The target is a bacterial fluorescence recovery protein, with the sequence: MADLRWSHSEKEVARAAFDAALSRELAAIRKESVAMLERSATSVEVWQVHDFLSEKRDEVDRKYDYRYSVLISVFGRLLHEGWLNETDLTGISPEKLQLIQRSAAAWEKVDA

The starting design is a 78-residue minibinder: HVRLPTETLSSFYLAYIVYKRLEESGDNTSPRAKRIRRQHHQTFQSVYDELMSLPGVEEDEDAVELKNYLEEMIALLQ

Predicted starting complex, target first:
Amino acid sequence: MADLRWSHSEKEVARAAFDAALSRELAAIRKESVAMLERSATSVEVWQVHDFLSEKRDEVDRKYDYRYSVLISVFGRLLHEGWLNETDLTGISPEKLQLIQRSAAAWEKVDA
Amino acid sequence: HVRLPTETLSSFYLAYIVYKRLEESGDNTSPRAKRIRRQHHQTFQSVYDELMSLPGVEEDEDAVELKNYLEEMIALLQ
């Protein structure tokens, strides 16, 4: 049996972890965009940066879903993709951490 | 407070993951996509029925949030 509750302290950890993962992913997107522009040998490659940013915006908008009902799966994805570290989740209950780790394994399996 | 079997929650989290990848693929017409949508509708309905069989759902904020999400997904996957 598993408790559906997120304690006040767990909600604070969850918010900080979510925001940290988003910041890391946006920083990586920005870095890649700069690299793409620097590698650009022709003017047409400008539109490739636009397409990249459009696709990443859509991905980020769908990935970063801050509802407590689904955070277990969302954090599992962020661990799987490397945007979150287990240390970012210090303070989340052992039960929730186990579910998040199982979710990360499930994301890996679906992507395999 | 409302509690669910760990297996029920694991099924819910897995269903979320698989549906999320299907949604992102843009495939909504293949036989595989239609099978996955049907399986997920059945899974979300089963989790919903189990949740609503428990006392105290309407008095538990976290249970209400899960209920609302399941209702949204069940309607979407009709």

The site comprises the target's N-terminal loop (Met1 to Trp6), a loop around Tyr68, and helical surfaces bearing Ser73, Arg77 and Trp107. The binder meets it with its own N-terminal loop and its first and third helices. All structures and effects described come from prediction and may not reflect real binding.

The first variant carries asparagine in place of the binder's His1 and alanine in place of both Ser10 and Leu70. It is likely to bind better than the starting design. His1 hydrogen-bonds to the target's Arg5; the asparagine still rests against that residue but bonds to Asp3. Neither alanine makes close contact, while binder Glu7 gains a salt bridge to target Arg102. Credit cannot be apportioned, but all three substitutions are retained in what becomes the current lead.

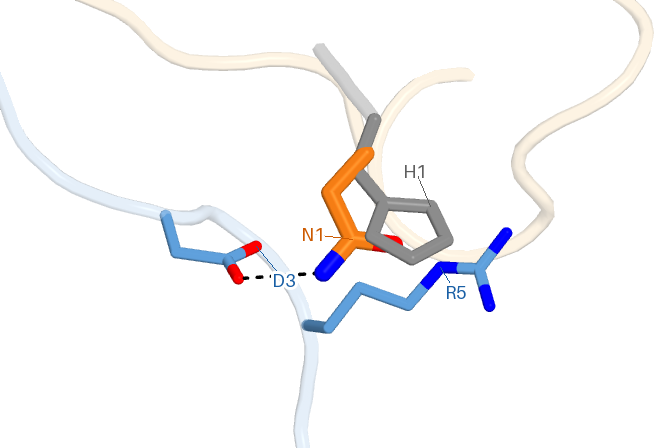
Asparagine in place of His1 beside target Asp3 and Arg5, with the old side chain gray, the new one orange and target residues blue. Each close-up shows one of several predicted models, with close polar atoms joined by dashes; the text goes by what most predictions agree on, which may be fewer bonds.

With alanine in place of Ser11, histidine in place of Phe12 and lysine in place of His40, there is reason to expect much weaker binding than the current lead's. No reliable pose emerges. Of the original residues, only Phe12 steadily touches the target, at Val70, and a polar imidazole plausibly suits that hydrophobic contact poorly.

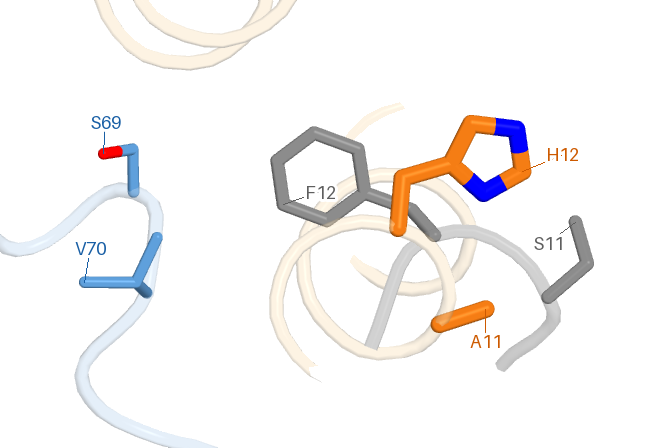
Histidine at 12 and alanine at 11, overlaid on the earlier pose, with target Ser69 and Val70.

Swapping in aspartate for Thr6, valine for Ile17 and threonine for Val18 is predicted to leave a far weaker binder. Asp6 gains a hydrogen bond to the target backbone, and position 18 remains peripheral. However, the shorter Val17 gives up the target's Ser73 and Ser103 while picking up Val110, and binder Tyr16 loses its hydrogen bond to target Asp65, suggesting a less well-seated helix.

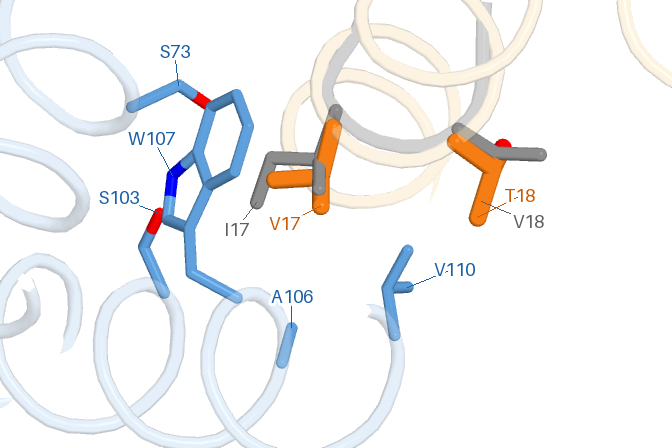
Valine at 17 and threonine at 18, with target Ser73, Ser103, Trp107 and Val110.

Should phenylalanine replace the binder's Leu4, valine Pro5 and methionine Thr6, the target is expected to be held far more weakly. The complex cannot be modelled with confidence. In the current lead, Leu4 pairs backbones with target Ala2 and Pro5 lies against target Met1; losing proline's rigidity may loosen this arrangement.

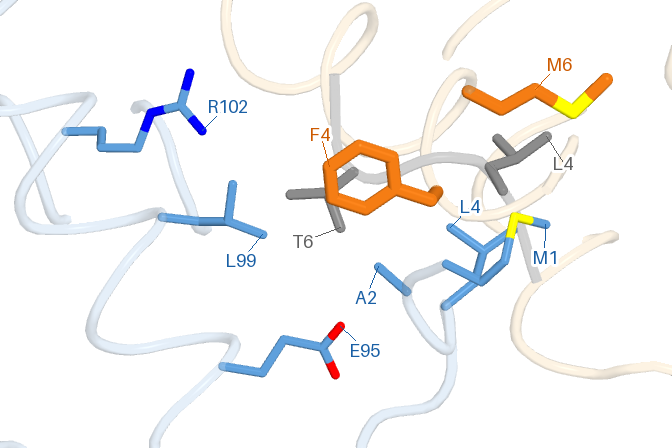
Phenylalanine at 4 and methionine at 6, overlaid on the earlier pose, with target Met1, Ala2 and Leu4.

Phenylalanine in place of Leu9, lysine in place of Asp62 and leucine in place of Glu72 are together predicted to be strongly affinity-reducing. The placement is uncertain, so only the old contacts inform. Leu9 touches the target's Leu4, Asp62 lies against its Arg5, and Glu72 pairs with its Arg67. Removing acids beside these arginines probably spoils the charge complementarity.

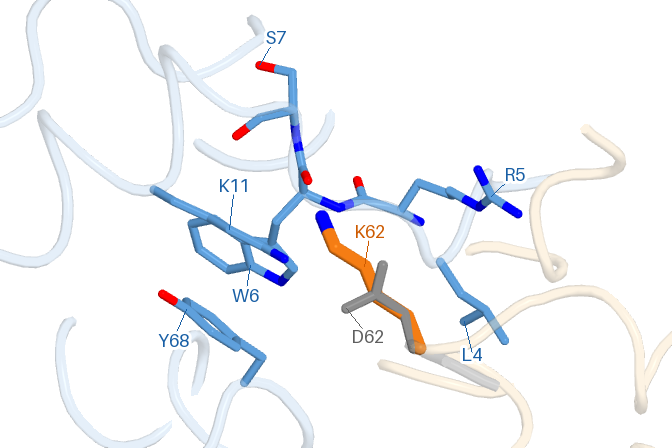
Lysine in place of Asp62, overlaid on the earlier pose, with target Arg5, Trp6 and Lys11.

Once glutamine replaces Asn1, serine Pro5 and glutamate Thr6, the modelled interaction weakens greatly. Gln1 holds no stable contact, and Ser5 only grazes target Met1. Binder Val2 loses its backbone hydrogen bond to target Leu4 and the Glu7 salt bridge disappears, consistent with a loosened N-terminus.

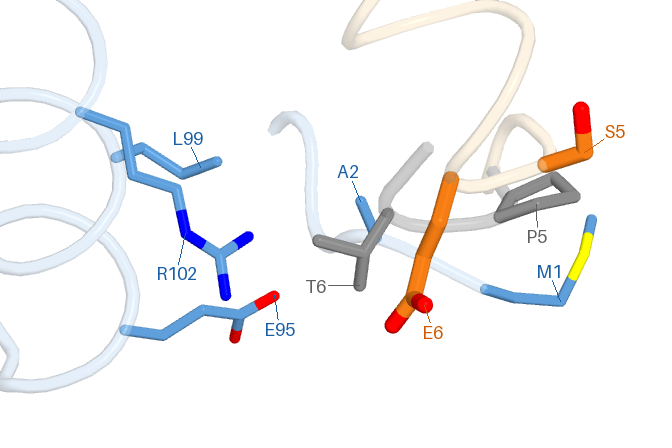
Glutamate at 6 and serine at 5, with target Met1, Ala2, Glu95 and Arg102.

Leucine in place of Pro5, arginine in place of Asp60 and isoleucine in place of Leu66 are likely to be highly detrimental to binding. The model finds no dependable pose. Asp60 has no steady partner, but Leu66 packs against the target's Leu4 and Ser69, where a β-branched residue may fit poorly. The proline is also lost again.

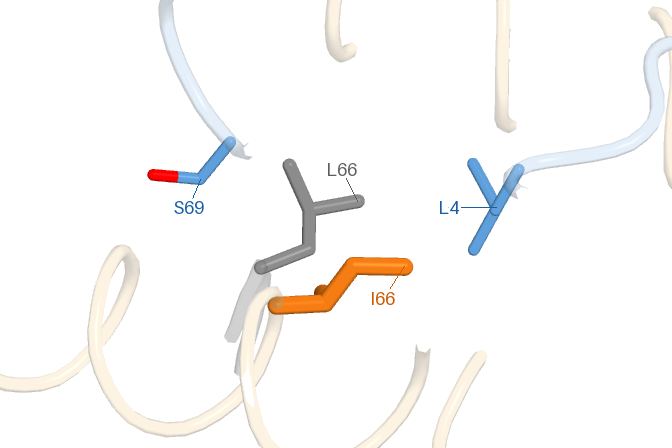
Isoleucine in place of Leu66, overlaid on the earlier pose, with target Leu4 and Ser69.

Glutamate in place of Arg3, serine in place of Pro5 and glutamate in place of Thr6 give reason to expect much weaker binding. Glu3 forfeits the arginine's hydrogen bond to the backbone of target Met1 and brings negative charge near target Asp3. The Val2 and Glu7 bonds vanish as they did earlier with Ser5 and Glu6, casting suspicion on that shared pair.

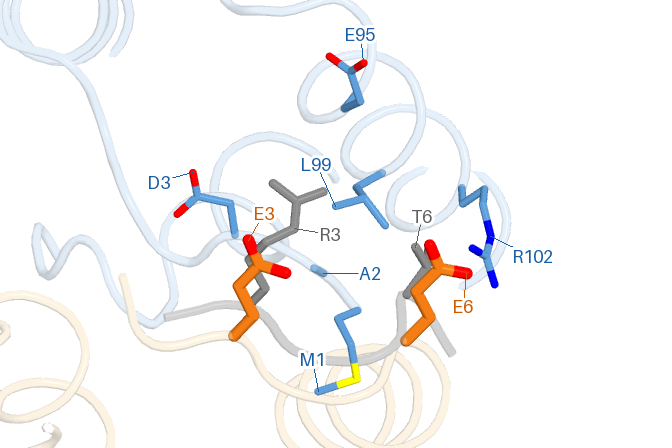
Glutamates at 3 and 6, with target Met1, Ala2, Asp3 and Glu95.

Swapping in tyrosine for Leu14, lysine for His40 and arginine for His41 is predicted to leave a stronger binder. Leu14 scarcely reaches the target's Ala106, whereas the larger ring packs against it. This is the likeliest explanation, although the basic residues, which lack steady target contacts, could act indirectly. The variant, with all three substitutions, becomes the current lead.

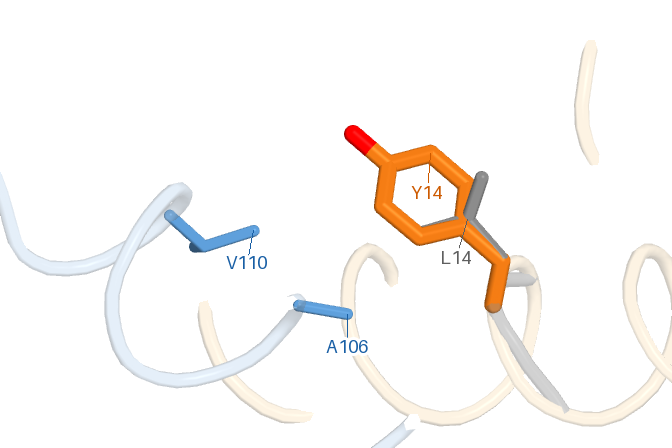
Tyrosine in place of Leu14, with target Ala106 and Val110.

Should tyrosine replace Glu7, histidine Arg21 and tryptophan Tyr69, the target is expected to be held much more weakly than by the current lead. Tyr7 cannot sustain the salt bridge to target Arg102. His21 bonds to the backbone of target Val110 but loses the arginine's salt bridges to Glu81 and Asp111. The extra contact between Trp69 and target Ser69 apparently cannot compensate.

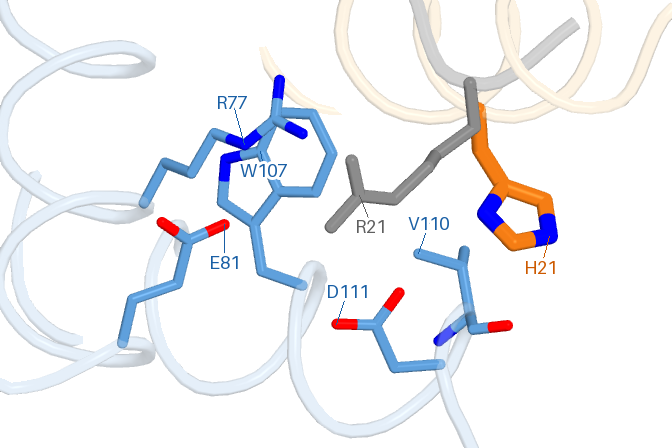
Histidine in place of Arg21, with target Glu81, Trp107, Val110 and Asp111.

Phenylalanine in place of Tyr13, leucine in place of Arg21 and isoleucine in place of Tyr69 are computed to be sharply affinity-reducing. Phe13 and Ile69 keep their predecessors' partners, and Phe13 adds target Leu99. Leu21 preserves packing on target Trp107 and Val110 but forms no salt bridges, suggesting that hydrophobic contact alone is insufficient here.

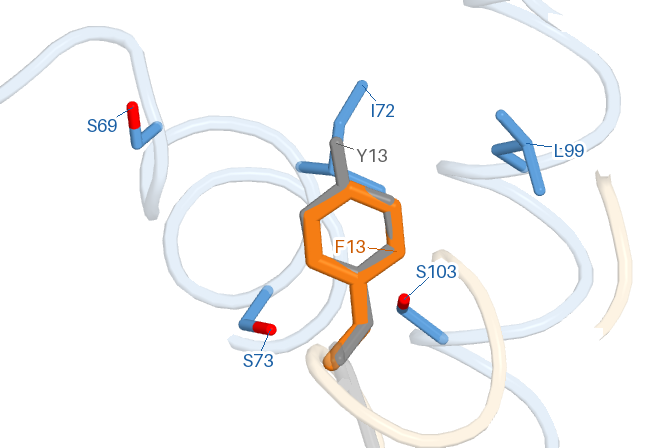
Phenylalanine in place of Tyr13, with target Ile72, Ser73 and Leu99.

Once aspartate replaces both Arg3 and Ile17, and glutamine replaces Leu66, the predicted interaction weakens. The new Asp3 faces the target's own Asp3. Asp17 hydrogen-bonds to target Ser73, Ser103 and Trp107 but abandons Ala106 and Val110, while Gln66 keeps its packing and bonds to the target backbone. Repulsion and the cost of desolvating a carboxylate may outweigh these new bonds.

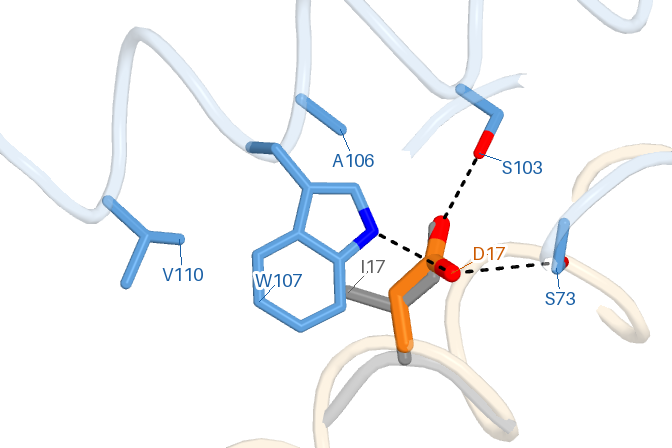
Aspartate in place of Ile17, with target Ser73, Ser103 and Trp107.

Lysine in place of Asn1, phenylalanine in place of Leu9 and methionine in place of Ile17 are likely to be very detrimental to binding. Lys1 pairs with target Asp3 but approaches the positive Arg5. Phe9 adds contact with target Ala2, while Met17 loses target Ser103. Binder Val2 also loses its backbone bond, and Tyr14 its packing. These scattered changes identify no single cause.

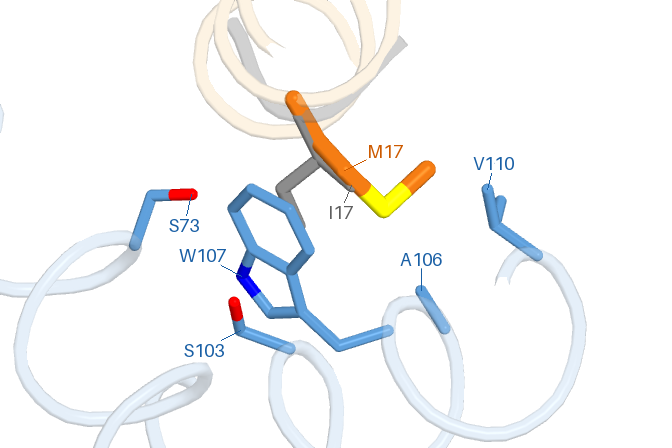
Methionine in place of Ile17, with target Ser103, Ala106, Trp107 and Val110.

With proline in place of Asn1, tyrosine in place of Leu9 and isoleucine in place of Tyr16, there is reason to expect weaker binding. Tyr9 reaches target Ala2, but Pro1 loses the hydrogen bond to target Asp3. Ile16 retains only the target's Val70, surrendering Asp65, Ser73 and Val74, probably because it lacks tyrosine's reach and hydroxyl.

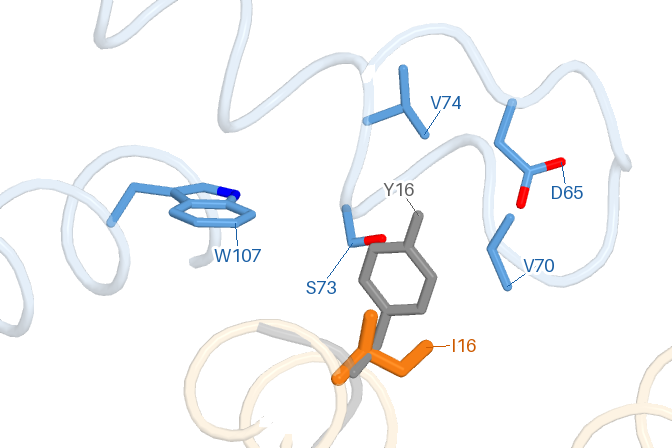
Isoleucine in place of Tyr16, with target Asp65, Val70, Ser73 and Val74.

Swapping in aspartate for Thr6, tyrosine for Arg21 and glycine for Asp62 is predicted to leave a weaker binder. Asp6 remains marginal. Tyr21 touches only target Val110, again sacrificing the salt bridges, and Gly62 largely withdraws from the target's Leu4, Arg5 and Trp6. Either loss could account for the decline.

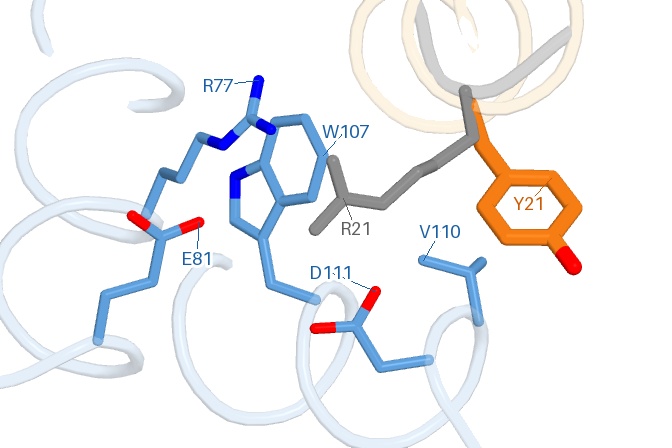
Tyrosine in place of Arg21, with target Glu81, Val110 and Asp111.

Should tyrosine replace Arg3, phenylalanine Leu4 and aspartate Tyr14, the target is expected to be held more weakly. Phe4 preserves the leucine's contacts, but Tyr3 loses the hydrogen bond to target Met1. Asp14 leaves target Ala106 and takes over Arg102 from binder Glu7, so its salt bridge seems merely an exchange.

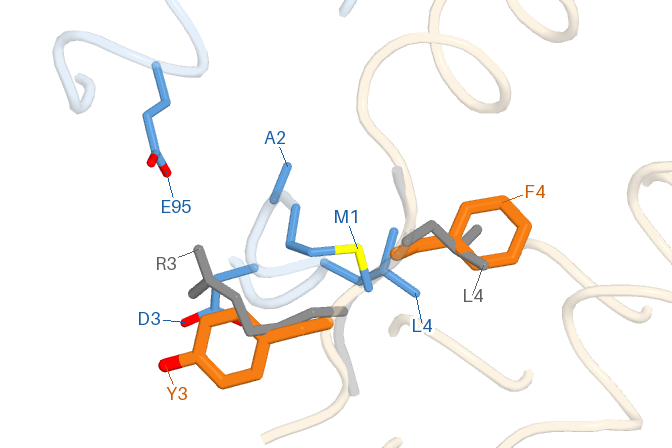
Tyrosine at 3 and phenylalanine at 4, with target Met1, Ala2, Asp3 and Leu4.

The best design overall therefore combines Asn1, Ala10, Ala70, Tyr14, Lys40 and Arg41. It has a confidently modelled interface and is predicted to bind far better than the start: NVRLPTETLASFYYAYIVYKRLEESGDNTSPRAKRIRRQKRQTFQSVYDELMSLPGVEEDEDAVELKNYAEEMIALLQ

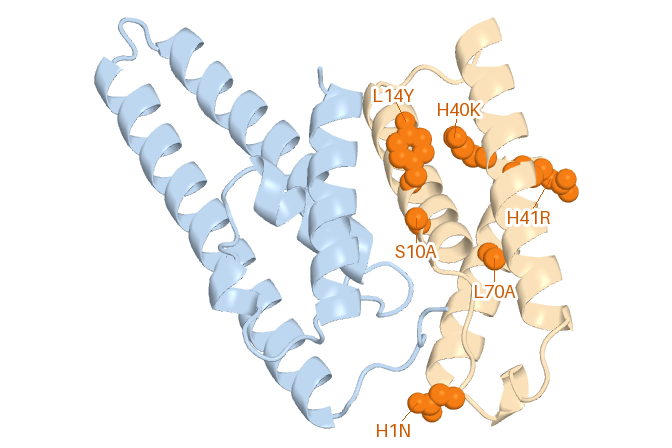
The final complex, with the target pale blue, the binder pale orange and side chains differing from the start as orange spheres.

Because substitutions always came in groups, individual preferences remain inferences. The predictions favor a binder loop that pairs backbones with the target's N-terminus through positions 2 and 4, supported by Asn1, Arg3 and Pro5. On the first helix they favor aromatic side chains at 12, 13, 14 and 16, isoleucine at 17 against target Trp107, and arginine at 21 to reach target Glu81 and Asp111. On the third helix, Leu66 and Tyr69 supply packing, while acids at binder positions 7, 62 and 72 complement the target's Arg102, Arg5 and Arg67. They disfavor acids facing target Asp3, removal of Pro5 or Arg21, and trading established packing for additional polar bonds.